The target is an AbrB/MazE/SpoVT family DNA-binding domain-containing protein from Candidatus Lokiarchaeota archaeon.

Target sequence: MKDIVFLSVDSSGVLGFSIKQNVLDTLQLKWKELIEIEIFKEYKGQASFVLLRKIRKFGSSFGVSIPKKLVKELNFKKDESLQVDLRKPS

Starting binder sequence: MKRIIYVEIDKKDGKFLKAFANYFRNKIPELKEKVKKSLKREVKKLKKKGDKYSPKFETIINGKKYSVKLEIEVLENSGSWLYLLLILEEIKQ

A model of the two together, with the target as the first chain:
Amino acid sequence: MKDIVFLSVDSSGVLGFSIKQNVLDTLQLKWKELIEIEIFKEYKGQASFVLLRKIRKFGSSFGVSIPKKLVKELNFKKDESLQVDLRKPS
Amino acid sequence: MKRIIYVEIDKKDGKFLKAFANYFRNKIPELKEKVKKSLKREVKKLKKKGDKYSPKFETIINGKKYSVKLEIEVLENSGSWLYLLLILEEIKQ
Repeated sequence: MKDIVFLSVDSSGVLGFSIKQNVLDTLQLKWKELIEIEIFKEYKGQASFVLLRKIRKFGSSFGVSIPKKLVKELNFKKDESLQVDLRKPS
Repeated sequence: MKRIIYVEIDKKDGKFLKAFANYFRNKIPELKEKVKKSLKREVKKLKKKGDKYSPKFETIINGKKYSVKLEIEVLENSGSWLYLLLILEEIKQ
């Protein structure tokens, strides 16, 4: 499912984004499961890359964190919007 | 086409290690058959931040030949956190 997500910082200081419940329901994914995220941002010479993350509590909903290495390498920032494609891992 | 897949793994999260292994087995069928033993051995040698193992091989997915590059790197000096970068590139002949 294609979406636009907004990066925020949760109460523990972790940068990530919330995933809409209707997206999780459509993908048949829930808390603690693995989600596949294609991020449309240049990385290592490609226009997009795939991130695999555990669905966690994020703020008052569910979401994922961005790995700290990627935050540093790609200079991800609070309030940045990302174009993504959210998928159930096969 | 070239695809890049990024994963961070906490060694103590056994359920999620299993899920990641199944995901890569489905994307890289040869992994369980040709490189599993060698990959497991080489990952055990990675102990401090910055230690790397970067194997390359070829595989067939849905009748198409792919070049596979794995980069595995230790993220913390404890050795408990690894990142894995998978680069898949279709080989056209």

All structures and outcomes here are computed predictions that have not been tested experimentally.

## Mutant 1

Phe16Trp + Lys27Tyr + Leu85Glu: a worse predicted binder. Glu85 formed a salt bridge with target Lys44, where leucine had packed, and Tyr27 hydrogen-bonded to target Glu36. But Trp16 lost phenylalanine's contact with target Lys54, and the binder gave up its Asp13 salt bridge to that lysine and its Tyr23 hydrogen bond to Glu36. The new polar contacts may simply have displaced existing ones.

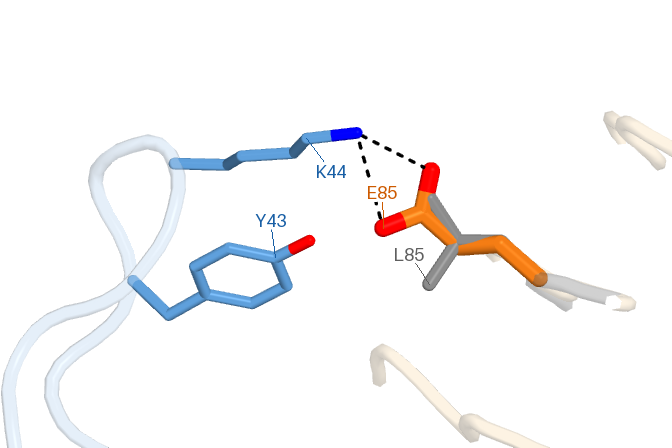
Leu85Glu beside target Tyr43 and Lys44, with the old side chain in gray, the new one in orange and target residues in blue. Throughout, dashed lines are the polar contacts of just the one model drawn; the description keeps to bonds found in a majority of the models.

## Mutant 2

With Leu75Val, predicted binding weakened sharply, and the model found no reliable bound arrangement. Leu75, in a binder loop, had only grazed target Lys69, so its contacts did not explain so large a loss.

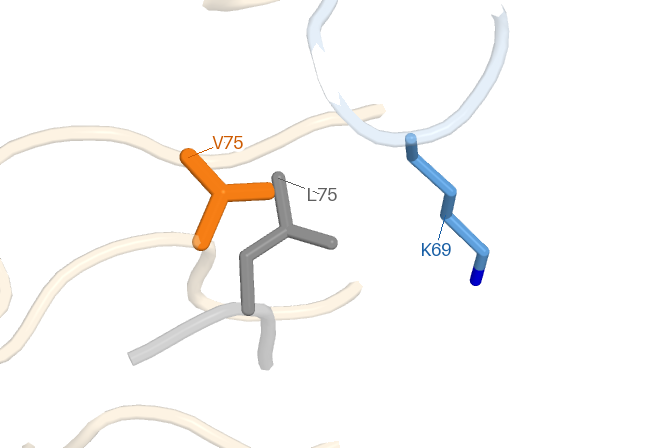
Leu75Val near target Lys69.

## Mutant 3

After Tyr6Asn, the binder was predicted to bind far more loosely and could not be placed with confidence. Tyr6 sat in the binder's first strand, making backbone hydrogen bonds to target Val50 and Leu52 while packing against target Leu51, Pro67 and Leu70. Small, polar asparagine probably could not cover that hydrophobic patch.

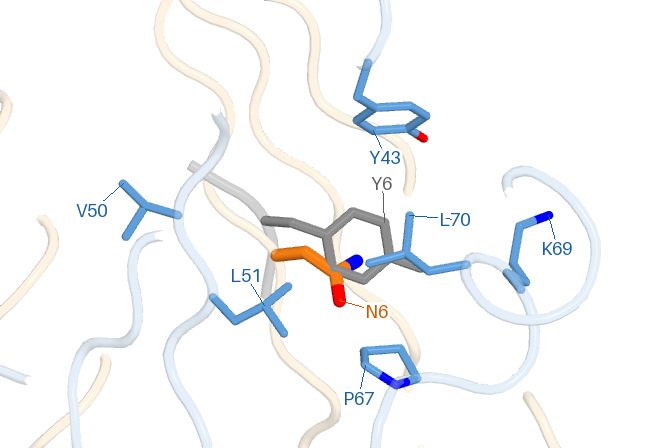
Tyr6Asn among target Tyr43, Val50, Leu51, Pro67, Lys69 and Leu70.

## Mutant 4

In the Glu73Tyr mutant, the binder's predicted hold on the target was weaker. Binder Glu73 had formed a salt bridge with target Lys69, whereas uncharged tyrosine made no lasting contact. A new bridge between binder Lys27 and target Glu36 apparently did not compensate.

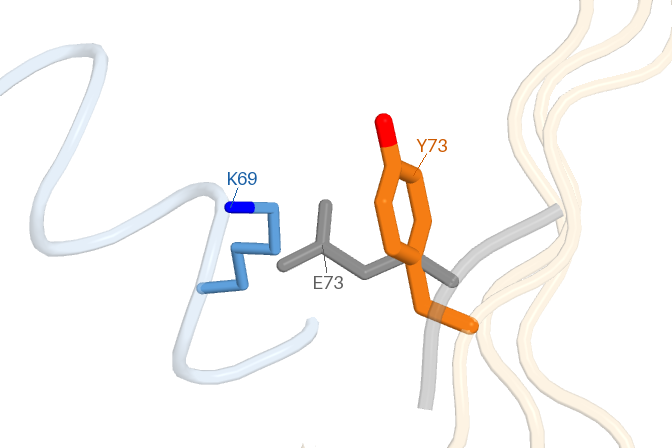
Glu73Tyr near target Lys69.

## Mutant 5

The predicted effect of Ile5Met + Val7Ile + Phe24Tyr, judged against the parent, was a large reduction in binding. No dependable complex emerged. In the first strand, Ile5 had packed against target Val50 and Leu52, and Val7 against Leu52, while the helix residue Phe24 had no regular target contact. Longer side chains may have crowded the paired strands, though no substitution could be blamed individually.

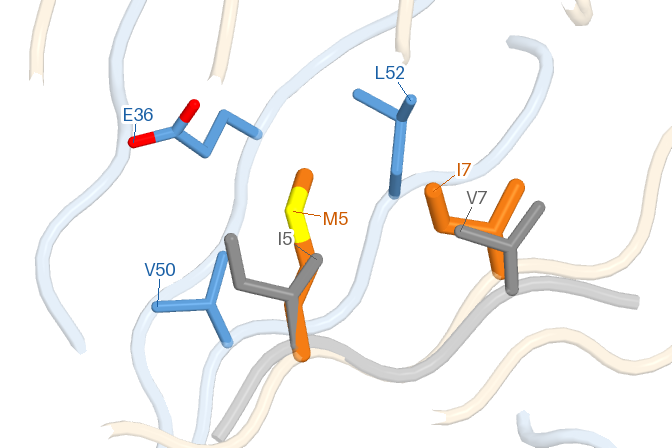
Ile5Met and Val7Ile beside target Glu36, Val50 and Leu52.

## Mutant 6

Phe16Gln: a better predicted binder, and the new parent. Phe16, in the first helix, had rested against target Lys54. Glutamine only brushed it, and binder Ile5 lost contact with target Leu52. The contacts did not account for the gain, although a polar side chain may suit this charged neighborhood better than an aromatic ring.

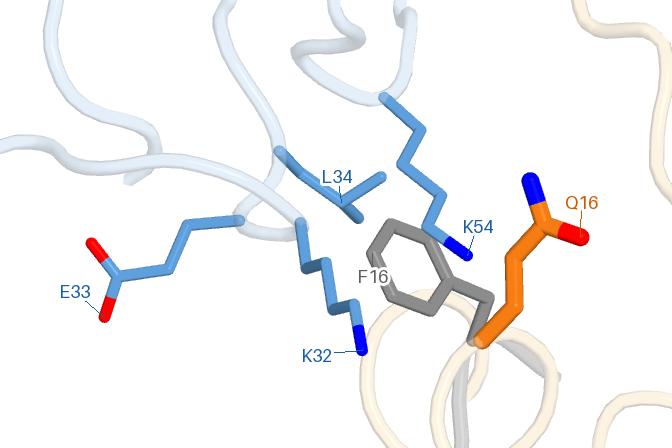
Phe16Gln near target Lys32, Glu33, Leu34 and Lys54.

## Mutant 7

With Lys2Thr + Ala19Phe + Leu85Trp, predicted binding weakened greatly, leaving the binder's position uncertain. The original residues had packed against target Gln46, Leu34 and Lys44, respectively. Either large ring might have been hard to accommodate, or threonine too short to reach Gln46.

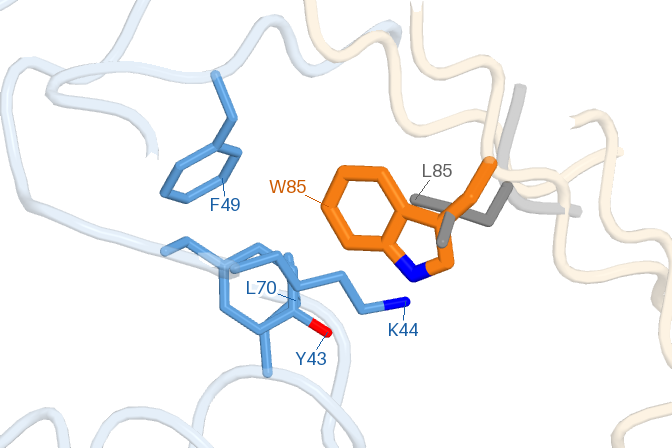
Leu85Trp beside target Tyr43, Lys44, Phe49 and Leu70.

## Mutant 8

After Lys2Arg, the binder was expected to bind much more loosely. Arginine kept lysine's charge and its packing against target Gln46, but nearby binder Ile4 lost contact with target Tyr43. The broader tip of arginine may have disturbed this end of the strand.

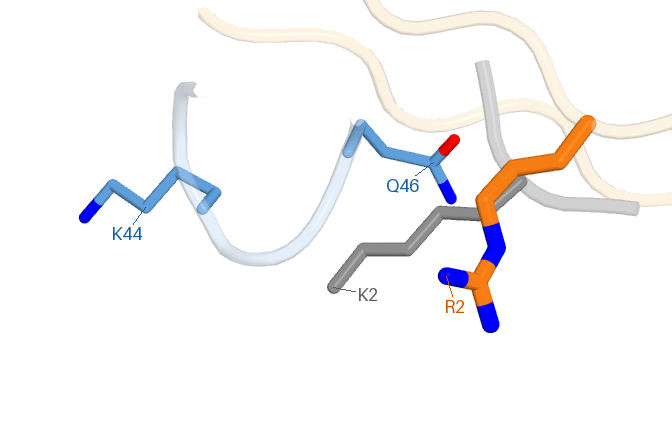
Lys2Arg near target Lys44 and Gln46.

## Mutant 9

In the Ile4Phe + Asn26Asp + Leu85Phe mutant, the predicted hold was far weaker, with no credible docked structure. Ile4 had nestled among target Tyr43, Gln46 and Phe49, close to where Leu85 met target Lys44, so adding rings may have overfilled that corner. Asn26 had hydrogen-bonded to the backbone of target Ser90, and aspartate lacks its amide donor.

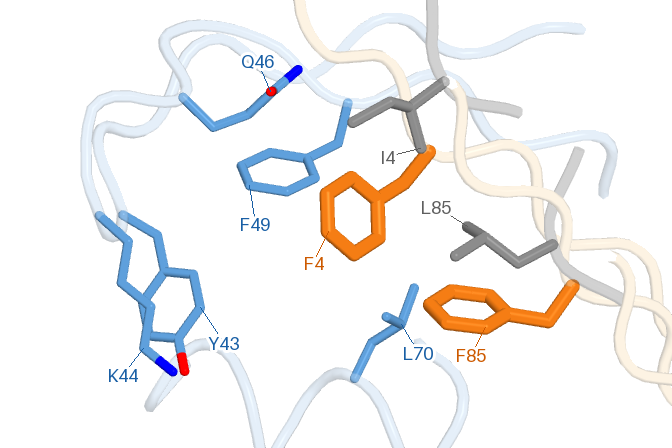
Ile4Phe and Leu85Phe among target Tyr43, Lys44, Gln46, Phe49 and Leu70.

## Mutant 10

The effect of Ile4Trp + Tyr6Ser + Gln16Asp on predicted binding was a steep reduction. The complex could not be modelled reliably. Tryptophan added bulk by target Phe49, serine removed the ring covering target Leu70, and aspartate replaced a residue with little contact. The first two changes echoed earlier losses and were the likelier causes.

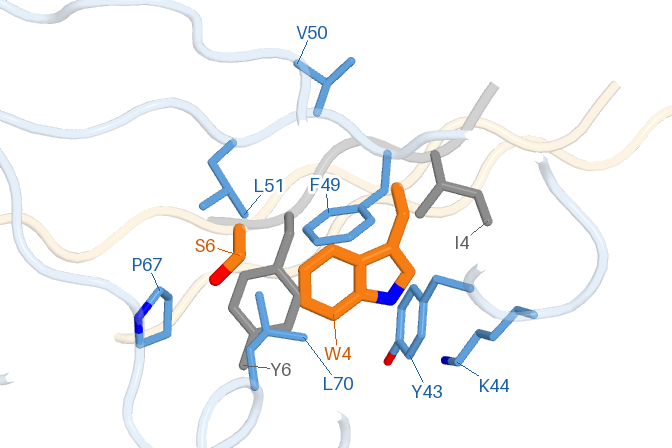
Ile4Trp and Tyr6Ser among target Tyr43, Lys44, Phe49, Val50, Leu51, Pro67 and Leu70.

## Mutant 11

Tyr6Phe: a much worse predicted binder. The backbone hydrogen bonds and packing on target Leu70 survived, but the ring traded target Leu51 and Pro67 for Tyr43 and Phe49. Removing the hydroxyl seemed to let it settle less favorably, despite a new salt bridge from binder Lys27 to target Glu36.

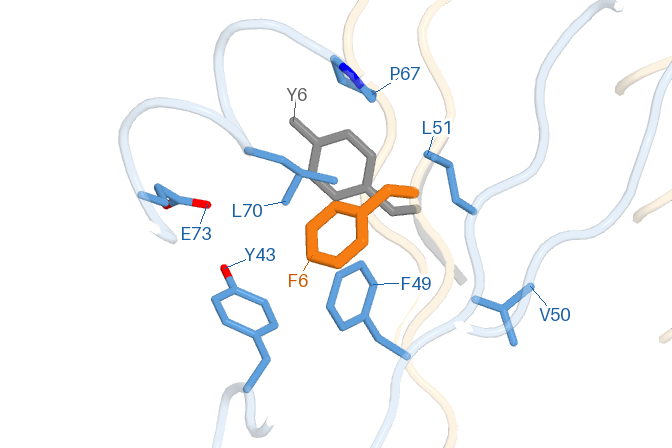
Tyr6Phe among target Tyr43, Phe49, Val50, Leu51, Pro67, Leu70 and Glu73.

## Mutant 12

With Tyr6Phe + Ala19Lys + Ser38Glu, predicted binding weakened, though less than with Tyr6Phe alone. Phe6 again lay against target Tyr43 and Phe49 and missed Pro67, but kept Leu51. Lys19 packed on target Leu34 as alanine had, and position 38 stayed off the interface. Binder Tyr23 also lost its packing against target Glu36.

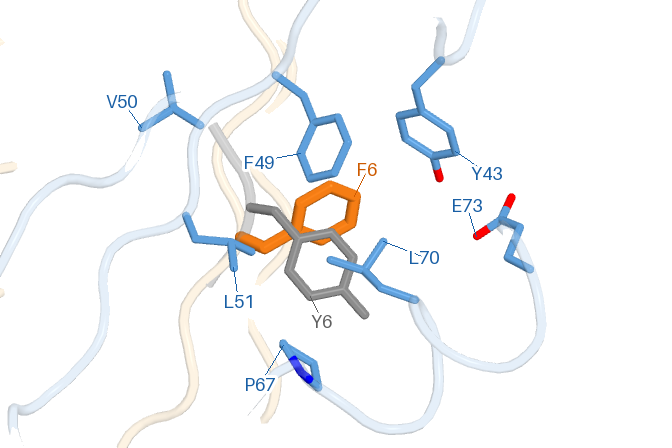
Tyr6Phe among target Tyr43, Phe49, Val50, Leu51, Pro67, Leu70 and Glu73.

## Mutant 13

After Tyr6Phe + Ala19Glu + Tyr83Ile, the binder was predicted to bind more tightly, and all three substitutions were carried forward. This time Phe6 retained target Pro67, alongside Tyr43, Lys69 and Leu70. Glu19 and Ile83 preserved packing on target Leu34 and Lys69, respectively, and binder Lys27 bridged to target Glu36.

Since Tyr6Phe had fared badly alone, the gain depended on one or both of its companions. Perhaps the smaller residue at 83 let the ring sit differently, or Glu19 suited the lysine-rich target.

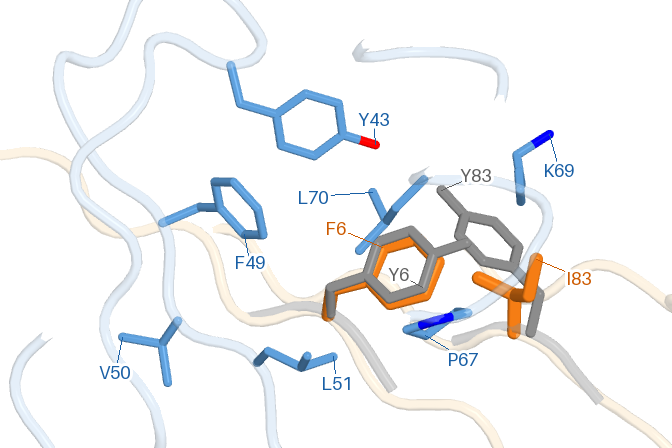
Tyr6Phe and Tyr83Ile among target Tyr43, Phe49, Val50, Leu51, Pro67, Lys69 and Leu70.

## Mutant 14

In the Lys2Arg mutant of this new parent, the predicted hold was weaker. Arginine again packed against target Gln46, and no contact change explained the drop. Lysine had now been preferred in two backgrounds, suggesting that its shape mattered beyond its charge.

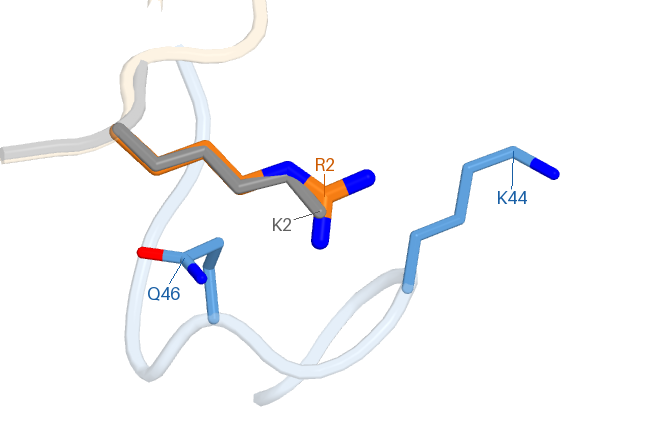
Lys2Arg near target Lys44 and Gln46.

## Mutant 15

The predicted effect of Lys2Phe + Arg3Pro + Glu8Tyr was a large drop in binding. Phe2 scarcely reached target Gln46, and Tyr8 packed against target Arg53 and Pro67 but could not replace glutamate's salt bridge to Arg53. Pro3 gained contact with target Val50, yet proline lacks a backbone NH and may have distorted the strand. Binder Ile4 also lost target Phe49, and Leu85 lost target Lys44.

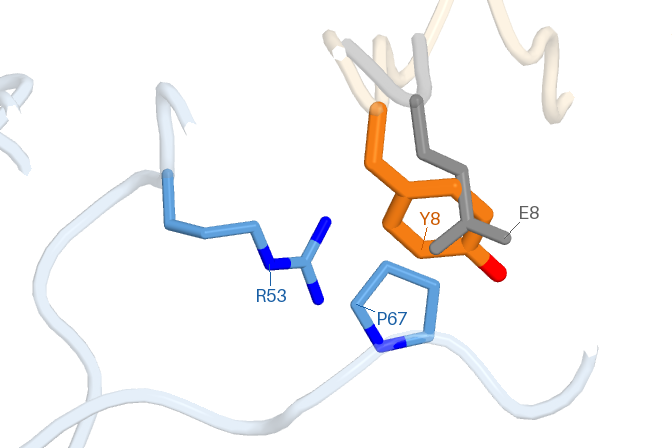
Glu8Tyr beside target Arg53 and Pro67.

## Mutant 16

Phe20Val: a better predicted binder, which became the parent. From the first helix, Phe20 had pressed against target Leu34 and Leu52, which valine hardly touched. Meanwhile, binder Lys2 gained a hydrogen bond to the backbone of target Lys44, and Glu8 added packing against target Arg53. Removing bulk may have let the first strand seat better at both ends.

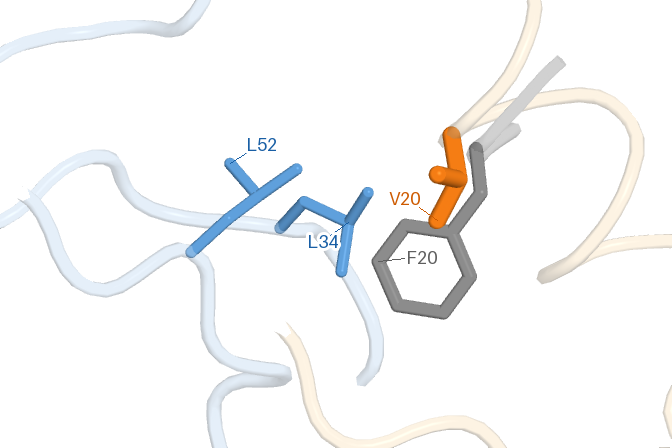
Phe20Val near target Leu34 and Leu52.

## Mutant 17

With Ser80Asp, predicted binding held roughly steady, and the parent was retained. Neither residue made sustained target contact from this loop, which probably explained the tolerance. Binder Asn26 lost its hydrogen bond to target Ser90 at no evident cost.

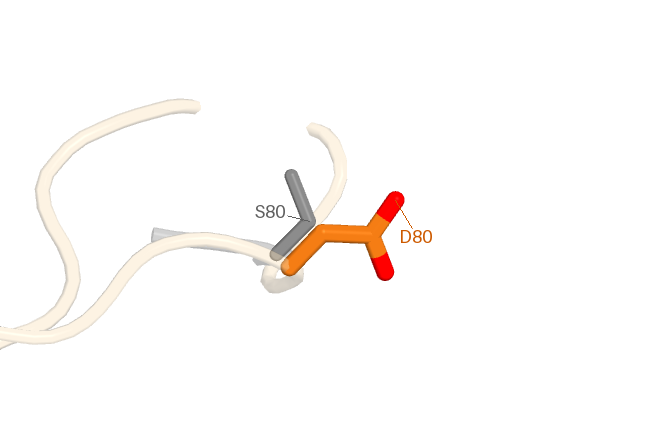
Ser80Asp, with no target residue close enough to draw.

## Mutant 18

After Tyr23Trp, the binder was expected to bind far more loosely. Tryptophan kept tyrosine's hydrogen bond to target Glu36 and its packing on Glu36, Leu52 and Pro89, and also reached target Val50. However, binder Ile5 lost Val50, Phe6 shifted from target Pro67 toward Tyr43 and Leu51, and Leu85 lost target Lys44. The larger ring may have nudged the first strand out of place.

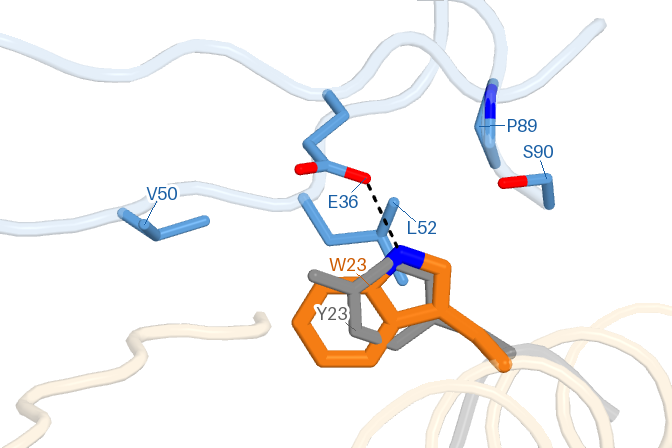
Tyr23Trp among target Glu36, Val50, Leu52, Pro89 and Ser90.

## What this target wants

The best design was mutant 16, carrying Tyr6Phe + Phe16Gln + Ala19Glu + Phe20Val + Tyr83Ile. It was predicted to bind far better than the starting design, with a confidently modelled interface.

Final binder sequence: MKRIIFVEIDKKDGKQLKEVANYFRNKIPELKEKVKKSLKREVKKLKKKGDKYSPKFETIINGKKYSVKLEIEVLENSGSWLILLLILEEIKQ

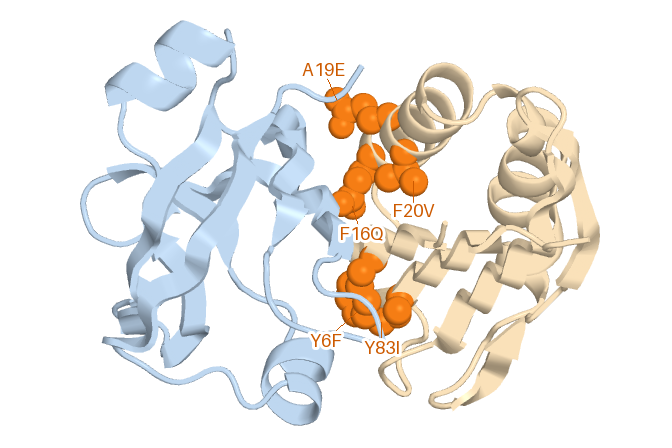
The final complex, with the target in pale blue, the binder in pale orange and side chains that differ from the start as orange spheres.

The predictions favored a binder strand paired with the target's, through backbone hydrogen bonds from positions 4 and 6 to target Val50 and Leu52. Compact, branched hydrophobic residues served at 4, 5 and 7. Position 6 favored an aromatic ring against target Pro67 and Leu70, with phenylalanine succeeding only alongside Glu19 and Ile83.

Around that core, the best model paired binder Glu8, Asp13 and Glu73 with target Arg53, Lys54 and Lys69, and binder Lys27 with target Glu36. Lysine was preferred at position 2. In the helix, the predictions favored tyrosine at 23, hydrogen-bonded to Glu36, with polar glutamine at 16 and small valine at 20.

They disfavored small polar residues at 6, loss of the acid at 73, valine at 75 and tryptophan at 23. Aromatic rings at 4 or 85 also looked risky, though they were tried only in combinations. Against this target, trimming side chains in the helix did more for predicted binding than adding bulk.